The starting design is a 63-residue minibinder against a glycosyl transferase from Lichenihabitantaceae.

Target sequence, possibly one domain of the protein: MISVLVLGSSTAAGRRPTSSDSVRTLAALVPGAVDGLVRDVVLVATTADAELAKVADYAGCSFVAEPDFARSLQVGAARARSEQILILLAGVSFDRALIDEMAGLASRHSGWLEGGVGVKSVETGWFGRIMPSLVPTVGLVVLRKHLTGVSADSFQALQRQVRPRRTFKTRAWAGGD

Starting binder: MSIFFSKSGLRSLAERLLRSGSNSEAARRALSILDSSDDSDADGLKEAFEILATAILEDDDRR

Co-folded model of the target and the binder:
């Protein structure tokens, strides 16, 4: 089983997310909850956000509001019930194929890797087709211990610190305007 | 602290919305879906959540 941190204040496009972005991501996790892959979800914000707190309450999520990004990850990881943590940007969505891939990997390996596993965006541009390394990472599976004491000030900084050695074959939609 | 995503939780939310008189159509649609679904129907639960969450956010964001 895994826990999920949904980063309610961060999007792949770098724009300010809305509560609808978080709703899309939470809805995409529903099949994972039904299948028993997702144990719990923590909705994380870096601002006081009454709408996001309502979304968390209605979805049955924990809610964390911490102005400092690194601390938001630390507090979110402490609230998570599982040692394996999936971090998702707000607005990210995916179909069942990604959930099945995560469940399959988790069931065969006692280690989700110490180096983490990345979730890549669906390629949408010419550069991504020619240079796959330019395809954005929109999610990251890590261990709780990788987030304890973490100093990353953004999702991109976190990704650079973890340097995931593997990525899922199934990609996710980054969400957008 | 709630359990992430339960049929009973969504039903309770929809029933509260019906009692308040706000978002009654969304609440009725969500209840109809939940009544025809069981706990293993991920598509039904997902749809009910999307209906309720969208209606509540639209009500809060009426500007």
């Amino acid at each position: 089983m895994i826990s999920v941190l949904v980063l309610g204040s961060s999007t792949a496009a770098g724009r300010r997310p809305t509560s609808s972005d978080s709703v899309r991501t939470l809805a995409a996790l529903v099949p994972g909850a039904v299948d028993g892959l997702v144990r719990d979800v923590v909705l994380v914000a870096t601002t006081a956000d009454a709408e996001l707190a309502k979304v968390a309450d209605y979805a049955g999520c924990s809610f964390v509001a911490e102005p400092d990004f690194a601390r938001s990850l630390q507090v979110g990881a402490a609230r998570a019930r599982s040692e394996q943590i999936l971090i998702l940007l707000a607005g990210v969505s995916f179909d069942r194929a990604l959930i099945d891939e995560m469940a399959g990997l988790a069931s065969r390996h006692s280690g989700w890797l110490e180096g983490g596993v990345g979730v890549k965006s669906v390629e949408t541009g010419w550069f991504g087709r020619i240079m796959p390394s330019l395809v954005p990472t929109v999610g990251l599976v890590v261990l709780r211990k990788h987030l304890t004491g973490v100093s990353a000030d953004s999702f991109q900084a976190l990704q650079r610190q973890v340097r995931p050695r593997r990525t899922f074959k199934t990609r996710a939609w980054a969400g957008g305007d | 602290m709630s359990i992430f995503f339960s049929k009973s939780g969504l039903r309770s939310l929809a029933e509260r919305l019906l009692r308040s008189g706000s978002n009654s159509e969304a609440a009725r649609r969500a209840l109809s879906i939940l009544d025809s679904s069981d706990d293993s129907d991920a598509d039904g639960l997902k749809e009910a959540f999307e209906i309720l969450a969208t209606a509540i956010l639209e009500d809060d964001d009426r500007r």

The structures and binding outcomes described here are all computer predictions, not measurements.

The binder lays its third helix across a largely helical, nonpolar surface. Its Phe49 rests on target Val23, Leu26, Ala27 and Ala59, while its Asp60 forms a salt bridge with target Lys54. From the binder's N-terminal loop, Phe4 reaches a hydrophobic patch that includes target Leu26, Leu29, Ala33 and Val41. Each trial is compared with the parent sequence, the best design up to that point.

In trial 1, Asp39→Gly and Asp61→Ser are together computed to be neutral. Loop position 39 only grazes target Val34 with either residue, and position 61, in helix 3, gives up a marginal contact with target Glu51. Neither aspartate seems to contribute much, and the parent sequence stays.

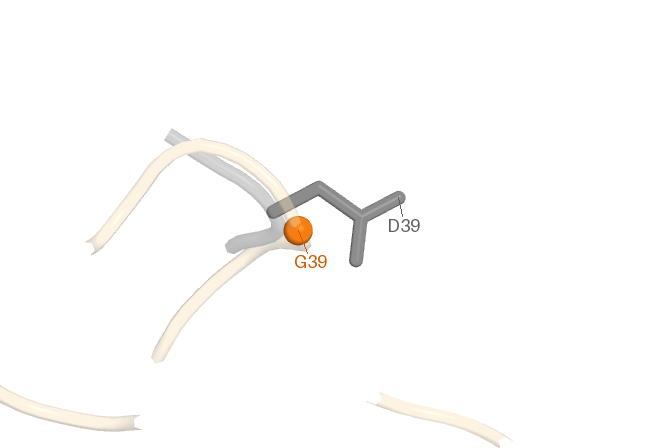
Asp39→Gly, with the old side chain in gray and the new residue in orange; target residues, blue in close-ups, are too distant to appear here. These views use one predicted model apiece and draw its polar contacts as dashes; a bond that most other predictions lack is treated as absent in the text.

Trial 2, Ile3→Val, makes no appreciable computed difference and is not kept. Both side chains merely brush target Ala59 and Gly60 from the N-terminal loop, so trimming one carbon probably sacrifices little packing.

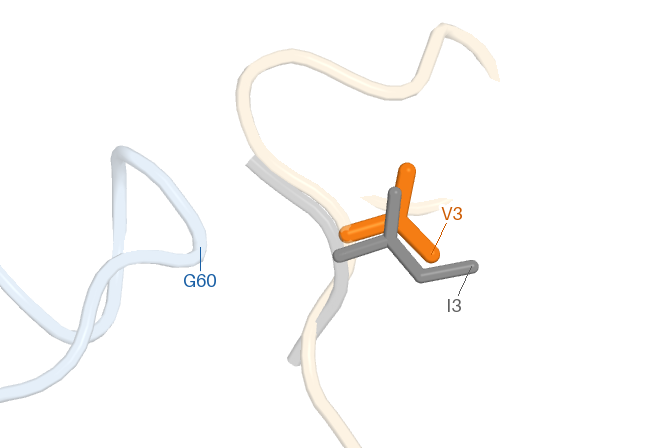
Ile3→Val beside target Gly60.

Glu50→Asp, in trial 3, is computed to be unfavorable. Glu50 leans on target Ala27 from helix 3, whereas the mutant cannot be placed reliably. Aspartate's shorter reach or lower helix propensity could be responsible.

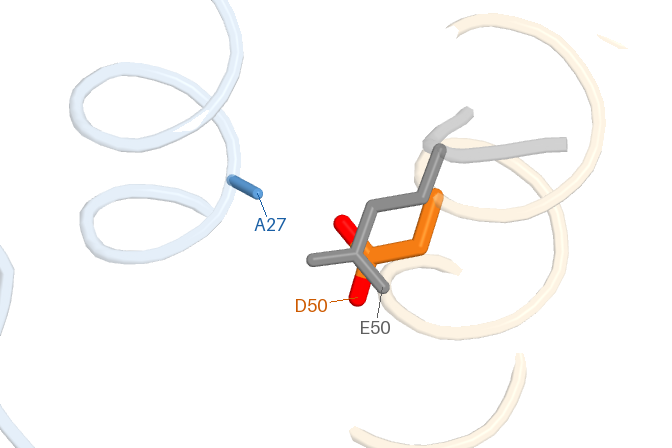
Glu50→Asp beside target Ala27.

Trial 4 combines Phe5→Gln with Ala42→Phe, and the computed effect is favorable. In helix 3, Ala42 touches target Pro31 and Val34; the larger ring keeps the proline and extends to target Phe94, Asp95, Arg96 and Ile99. Gln5 only skims target Ala33, giving up Phe5's packing on target Val30 and its backbone hydrogen bond to target Ala59. The binder shifts, and its Ile3 takes over that bond. The added packing plausibly helps, but neither mutation is tested alone here. Both enter the parent sequence.

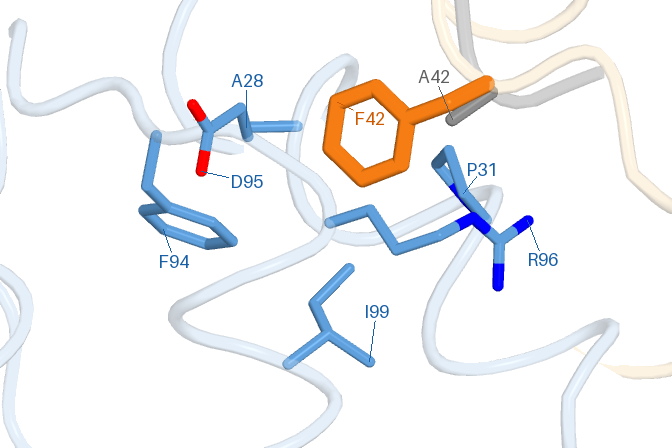
Ala42→Phe near target Pro31, Phe94, Arg96 and Ile99, with the old binder overlaid on the new pose.

In trial 5, Phe42→Asn with Leu45→Gln is computed to be unfavorable. Both helix 3 positions keep only target Pro31: position 42 loses the patch around target Phe94 and Ile99, and position 45 loses target Val34. Polar amides are probably poor substitutes for hydrophobic side chains on this surface.

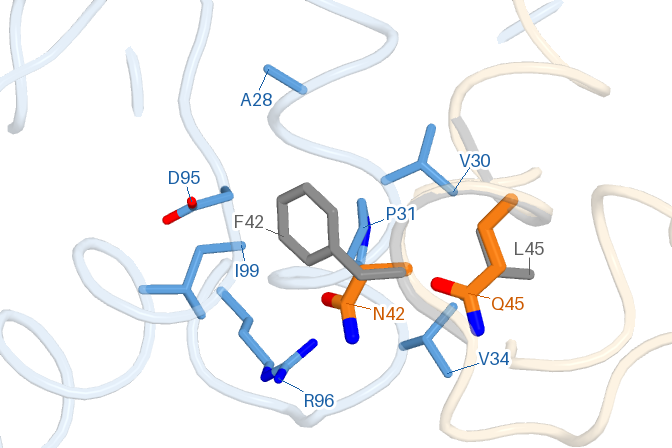
Phe42→Asn and Leu45→Gln among target Pro31, Val34, Arg96 and Ile99.

For Lys46→Ala, trial 6, the computed result is strongly unfavorable. From helix 3, Lys46 lies along target Ala27, Ala28 and Pro31 and hydrogen-bonds to target Ser93 and the backbone of target Phe94. Alanine has neither the long hydrocarbon stem nor the amino tip, which may be why no dependable pose emerges.

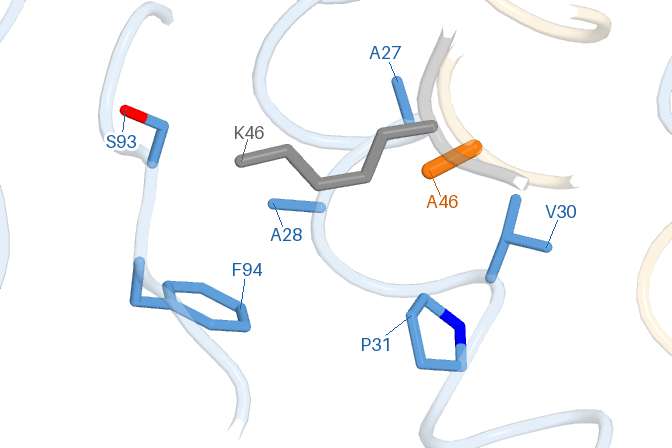
Lys46→Ala with target Ala27, Ala28, Pro31, Ser93 and Phe94.

Trial 7 pairs Arg16→His with Phe42→Leu and is computed to be very unfavorable. In the parent sequence, Arg16 of helix 1 just reaches target Tyr58, while Phe42 spans target Pro31 and the patch around target Ile99. The mutant's placement is uncertain. Losing the broad ring is a likely cause, although the two effects cannot be separated.

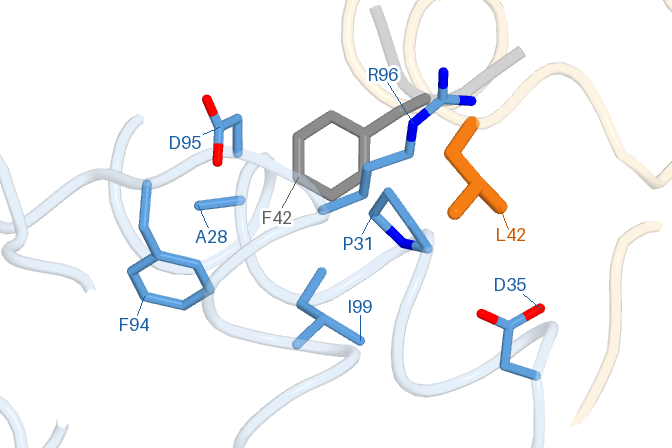
Phe42→Leu facing target Pro31, Phe94, Arg96 and Ile99.

Ile56→Phe is computed to be unfavorable in trial 8. Late in helix 3, isoleucine contacts target Lys54 and Tyr58, but phenylalanine retains only the tyrosine. Binder Asp60 gains a hydrogen bond to that tyrosine, yet the N-terminal loop loses its bonds to target Ala59 and Gly60. The bulkier ring may nudge the whole binder out of position.

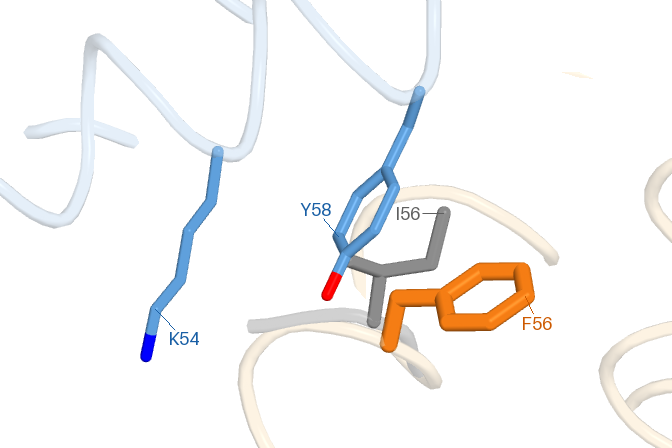
Ile56→Phe next to target Lys54 and Tyr58.

Trial 9 takes Leu45→Gln alone, with an unfavorable computed result. Glutamine still meets target Pro31 and Val34, but nearby contacts lapse: binder Asp39 with target Val34, binder Ser40 with target Arg96, and binder Phe42 with target Phe94. Leucine seems to help seat its neighbors, and its loss could explain at least part of trial 5.

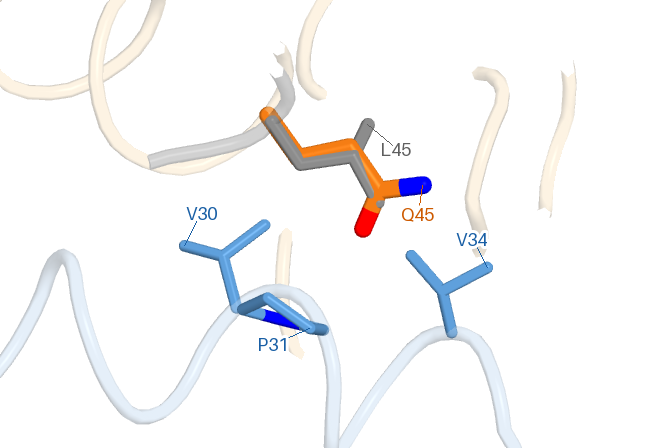
Leu45→Gln with target Val30, Pro31 and Val34.

In trial 10, Phe42→Tyr is computed to be neutral. The ring stays on target Pro31, Arg96 and Ile99 and gains a hydrogen bond to target Asp35. It leaves target Phe94 and Asp95, however, and binder Lys46 loses its bond to target Ser93. Gains and losses apparently cancel, and Phe42 remains.

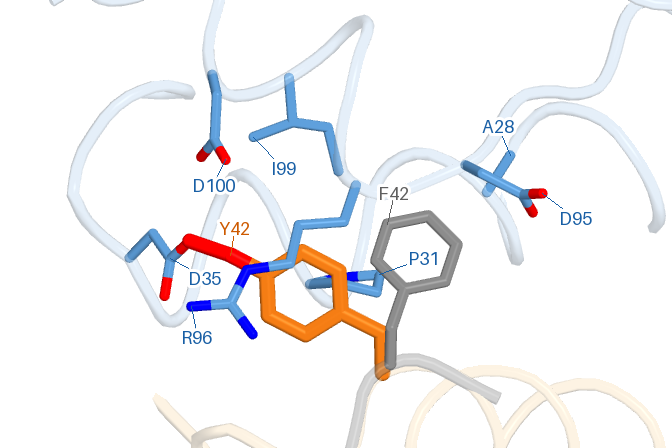
Phe42→Tyr amid target Pro31, Asp35, Arg96 and Ile99.

Trial 11, Ala53→Arg, is computed to be highly unfavorable. Alanine sits against target Val23 on the contact face of helix 3, and with arginine there is no convincing bound arrangement. The space probably cannot hold a long, charged side chain.

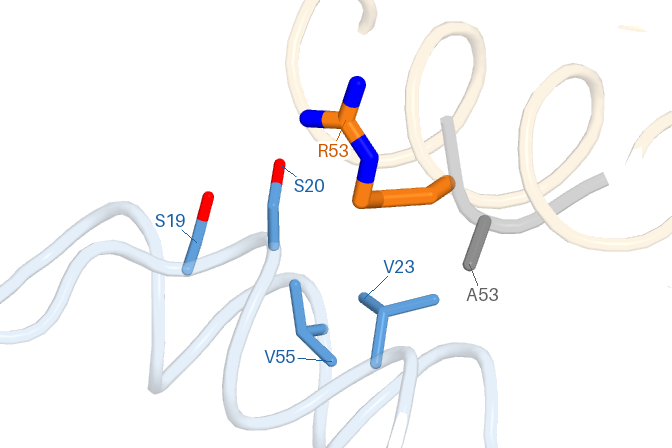
Ala53→Arg near target Ser19, Ser20, Val23 and Val55.

With Ile3→Phe in trial 12, the computed change is strongly favorable. Isoleucine packs only against target Ala59, whereas phenylalanine also reaches target Leu26, Leu29, Val30, Ala33, Val41 and Cys61. Its backbone hydrogen bond moves from target Ala59 to Gly60. The loop adjusts: binder Ser2 releases target Gly60, binder Phe4 cedes target Leu26, and binder Gln5 now bonds to the backbone of target Val38 and Arg39. Burying a ring in this hydrophobic pocket likely drives the gain, and Phe3 joins the parent sequence.

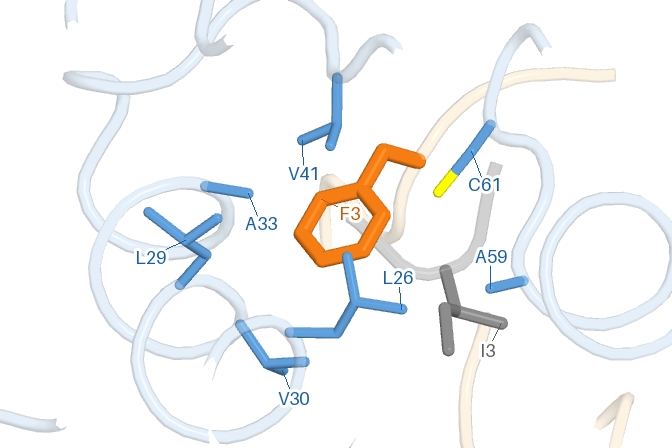
Ile3→Phe among target Leu26, Leu29, Val30, Ala33 and Val41, with the old binder overlaid on the new pose.

Gln5→Arg and Leu45→Arg, together in trial 13, are computed to be sharply unfavorable. They replace a hydrogen-bonding partner for the backbone of target Val38 and Arg39 and a hydrophobic partner for target Pro31 and Val34. No reliable pose results. Arginine's size or charge could be at fault at either site.

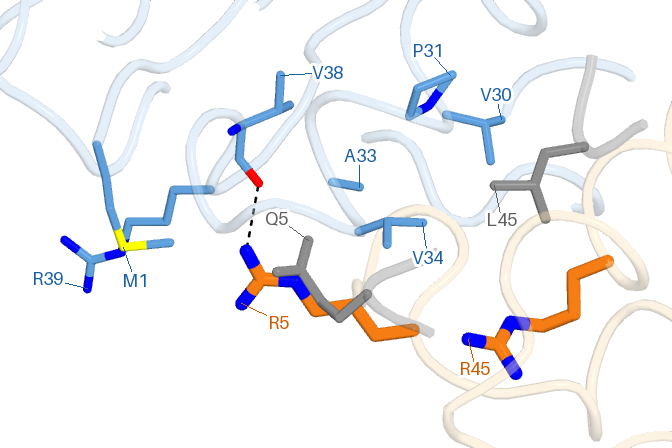
Gln5→Arg and Leu45→Arg with target Pro31, Val34, Val38 and Arg39.

Trial 14 restores a starting residue, Gln5→Phe, and is computed to be strongly unfavorable. A phenyl ring cannot reproduce glutamine's hydrogen bonds to target Val38 and Arg39, and the binding mode becomes uncertain. With binder Phe3 now in the pocket, another ring may also crowd the loop: what a position tolerates can depend on its neighbors.

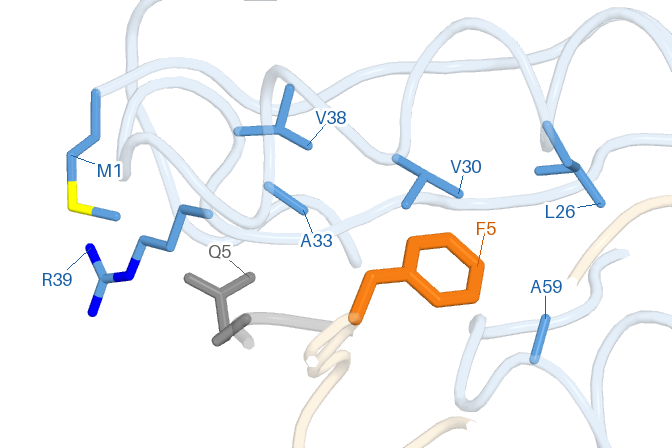
Gln5→Phe near target Val30, Ala33, Val38 and Arg39.

In trial 15, Ile56→Leu is computed to be favorable and is carried forward. Leucine gives up isoleucine's contact with target Lys54 but stays on target Tyr58, adding a hydrogen bond to it through the binder backbone. Among other small gains and losses, binder Arg16 forms a salt bridge with target Asp57. Leucine's branching may let the helix settle in a way that isoleucine and phenylalanine do not.

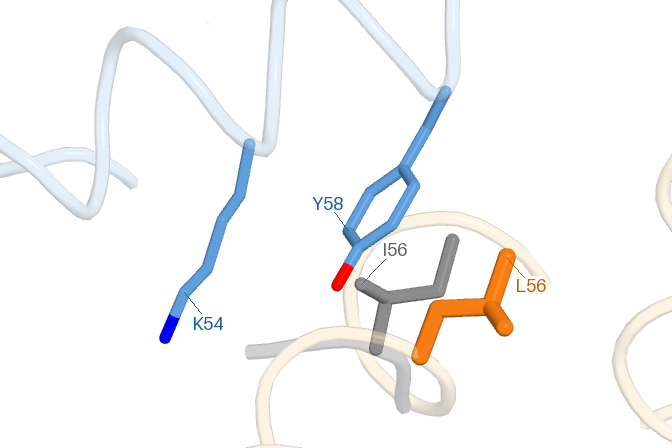
Ile56→Leu next to target Lys54 and Tyr58.

Trial 16 brings Asp43→Glu and Asp61→Arg, a pair computed to be favorable. Position 43, in helix 3, has no persistent target contact before or after. Asp61 sits near the like-charged target Glu51, whereas arginine forms a salt bridge with it and a hydrogen bond with target Ser19. That pairing is the likelier cause, especially as simply removing the charge in trial 1 brings no evident gain, but it is not isolated. Both mutations are kept.

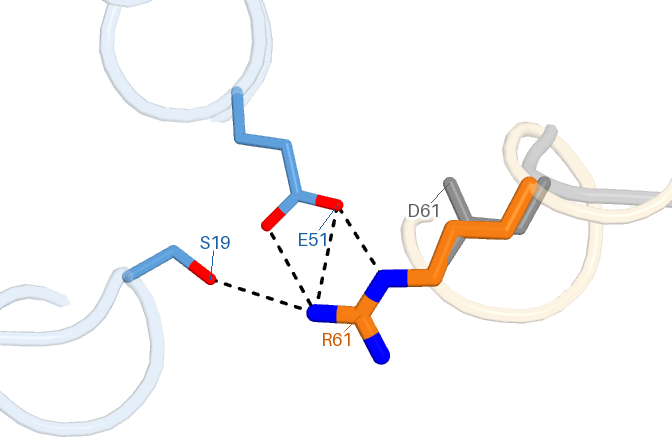
Asp61→Arg with target Ser19 and Glu51.

Met1→Asn with Ser6→Leu, in trial 17, is computed to be unfavorable. Binder position 1 trades packing on target Gly60 for contact with target Cys61 and hydrogen bonds to target Ser62 and the backbone of target Val41. Loop position 6 hardly reaches target Val34 either way. These contacts do not explain the result.

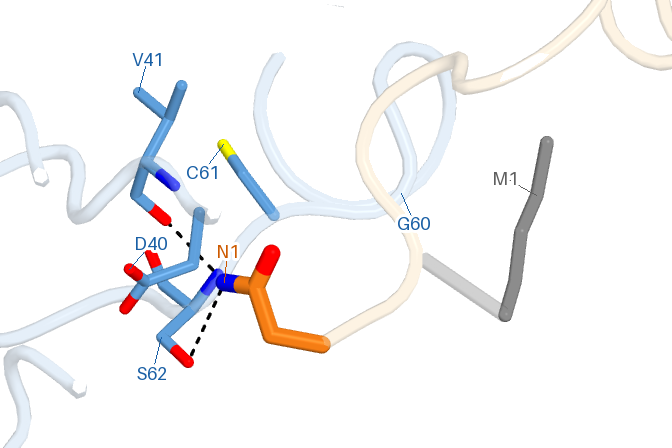
Binder Met1→Asn near target Val41, Gly60, Cys61 and Ser62, with the old binder overlaid on the new pose.

The best design is the one from trial 16, computed to be far more favorable than the start. It carries Ile3→Phe, Phe5→Gln, Ala42→Phe, Asp43→Glu, Ile56→Leu and Asp61→Arg, and its interface is predicted with confidence.

Final binder: MSFFQSKSGLRSLAERLLRSGSNSEAARRALSILDSSDDSDFEGLKEAFEILATALLEDDRRR

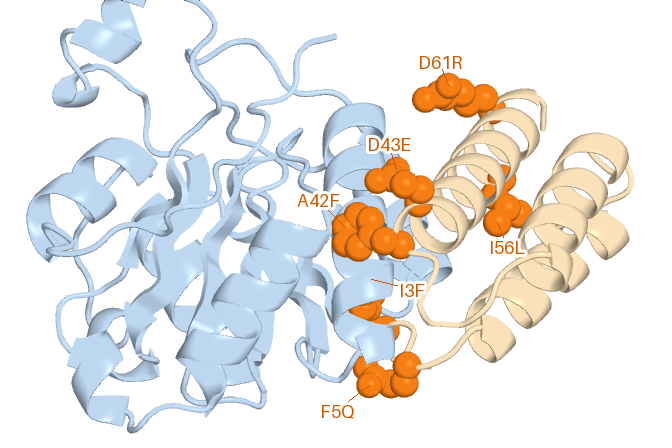
The final complex, with the target pale blue, the binder pale orange and side chains that differ from the start as orange spheres.

Against this target, the predictions favor two aromatic anchors: phenylalanine at binder position 3, in the pocket around target Leu26, Leu29 and Val41, and phenylalanine or tyrosine at position 42, against target Pro31 and Ile99. Along helix 3, they favor a nonpolar face of Leu45, a small Ala53 and Leu56; binder Phe49 packs broadly there too, though it is never varied. The preferred polar residues are those that reach a specific partner: Gln5 for the backbone of target Val38 and Arg39, Lys46 for target Ser93 and Phe94, Glu50 for its final salt bridge with target Arg24, and probably Arg61 for target Glu51. The predictions argue against shortening binder position 46 or 50, making 45 polar, placing arginine at 53, or putting phenylalanine at 56 or, once Phe3 is present, at 5.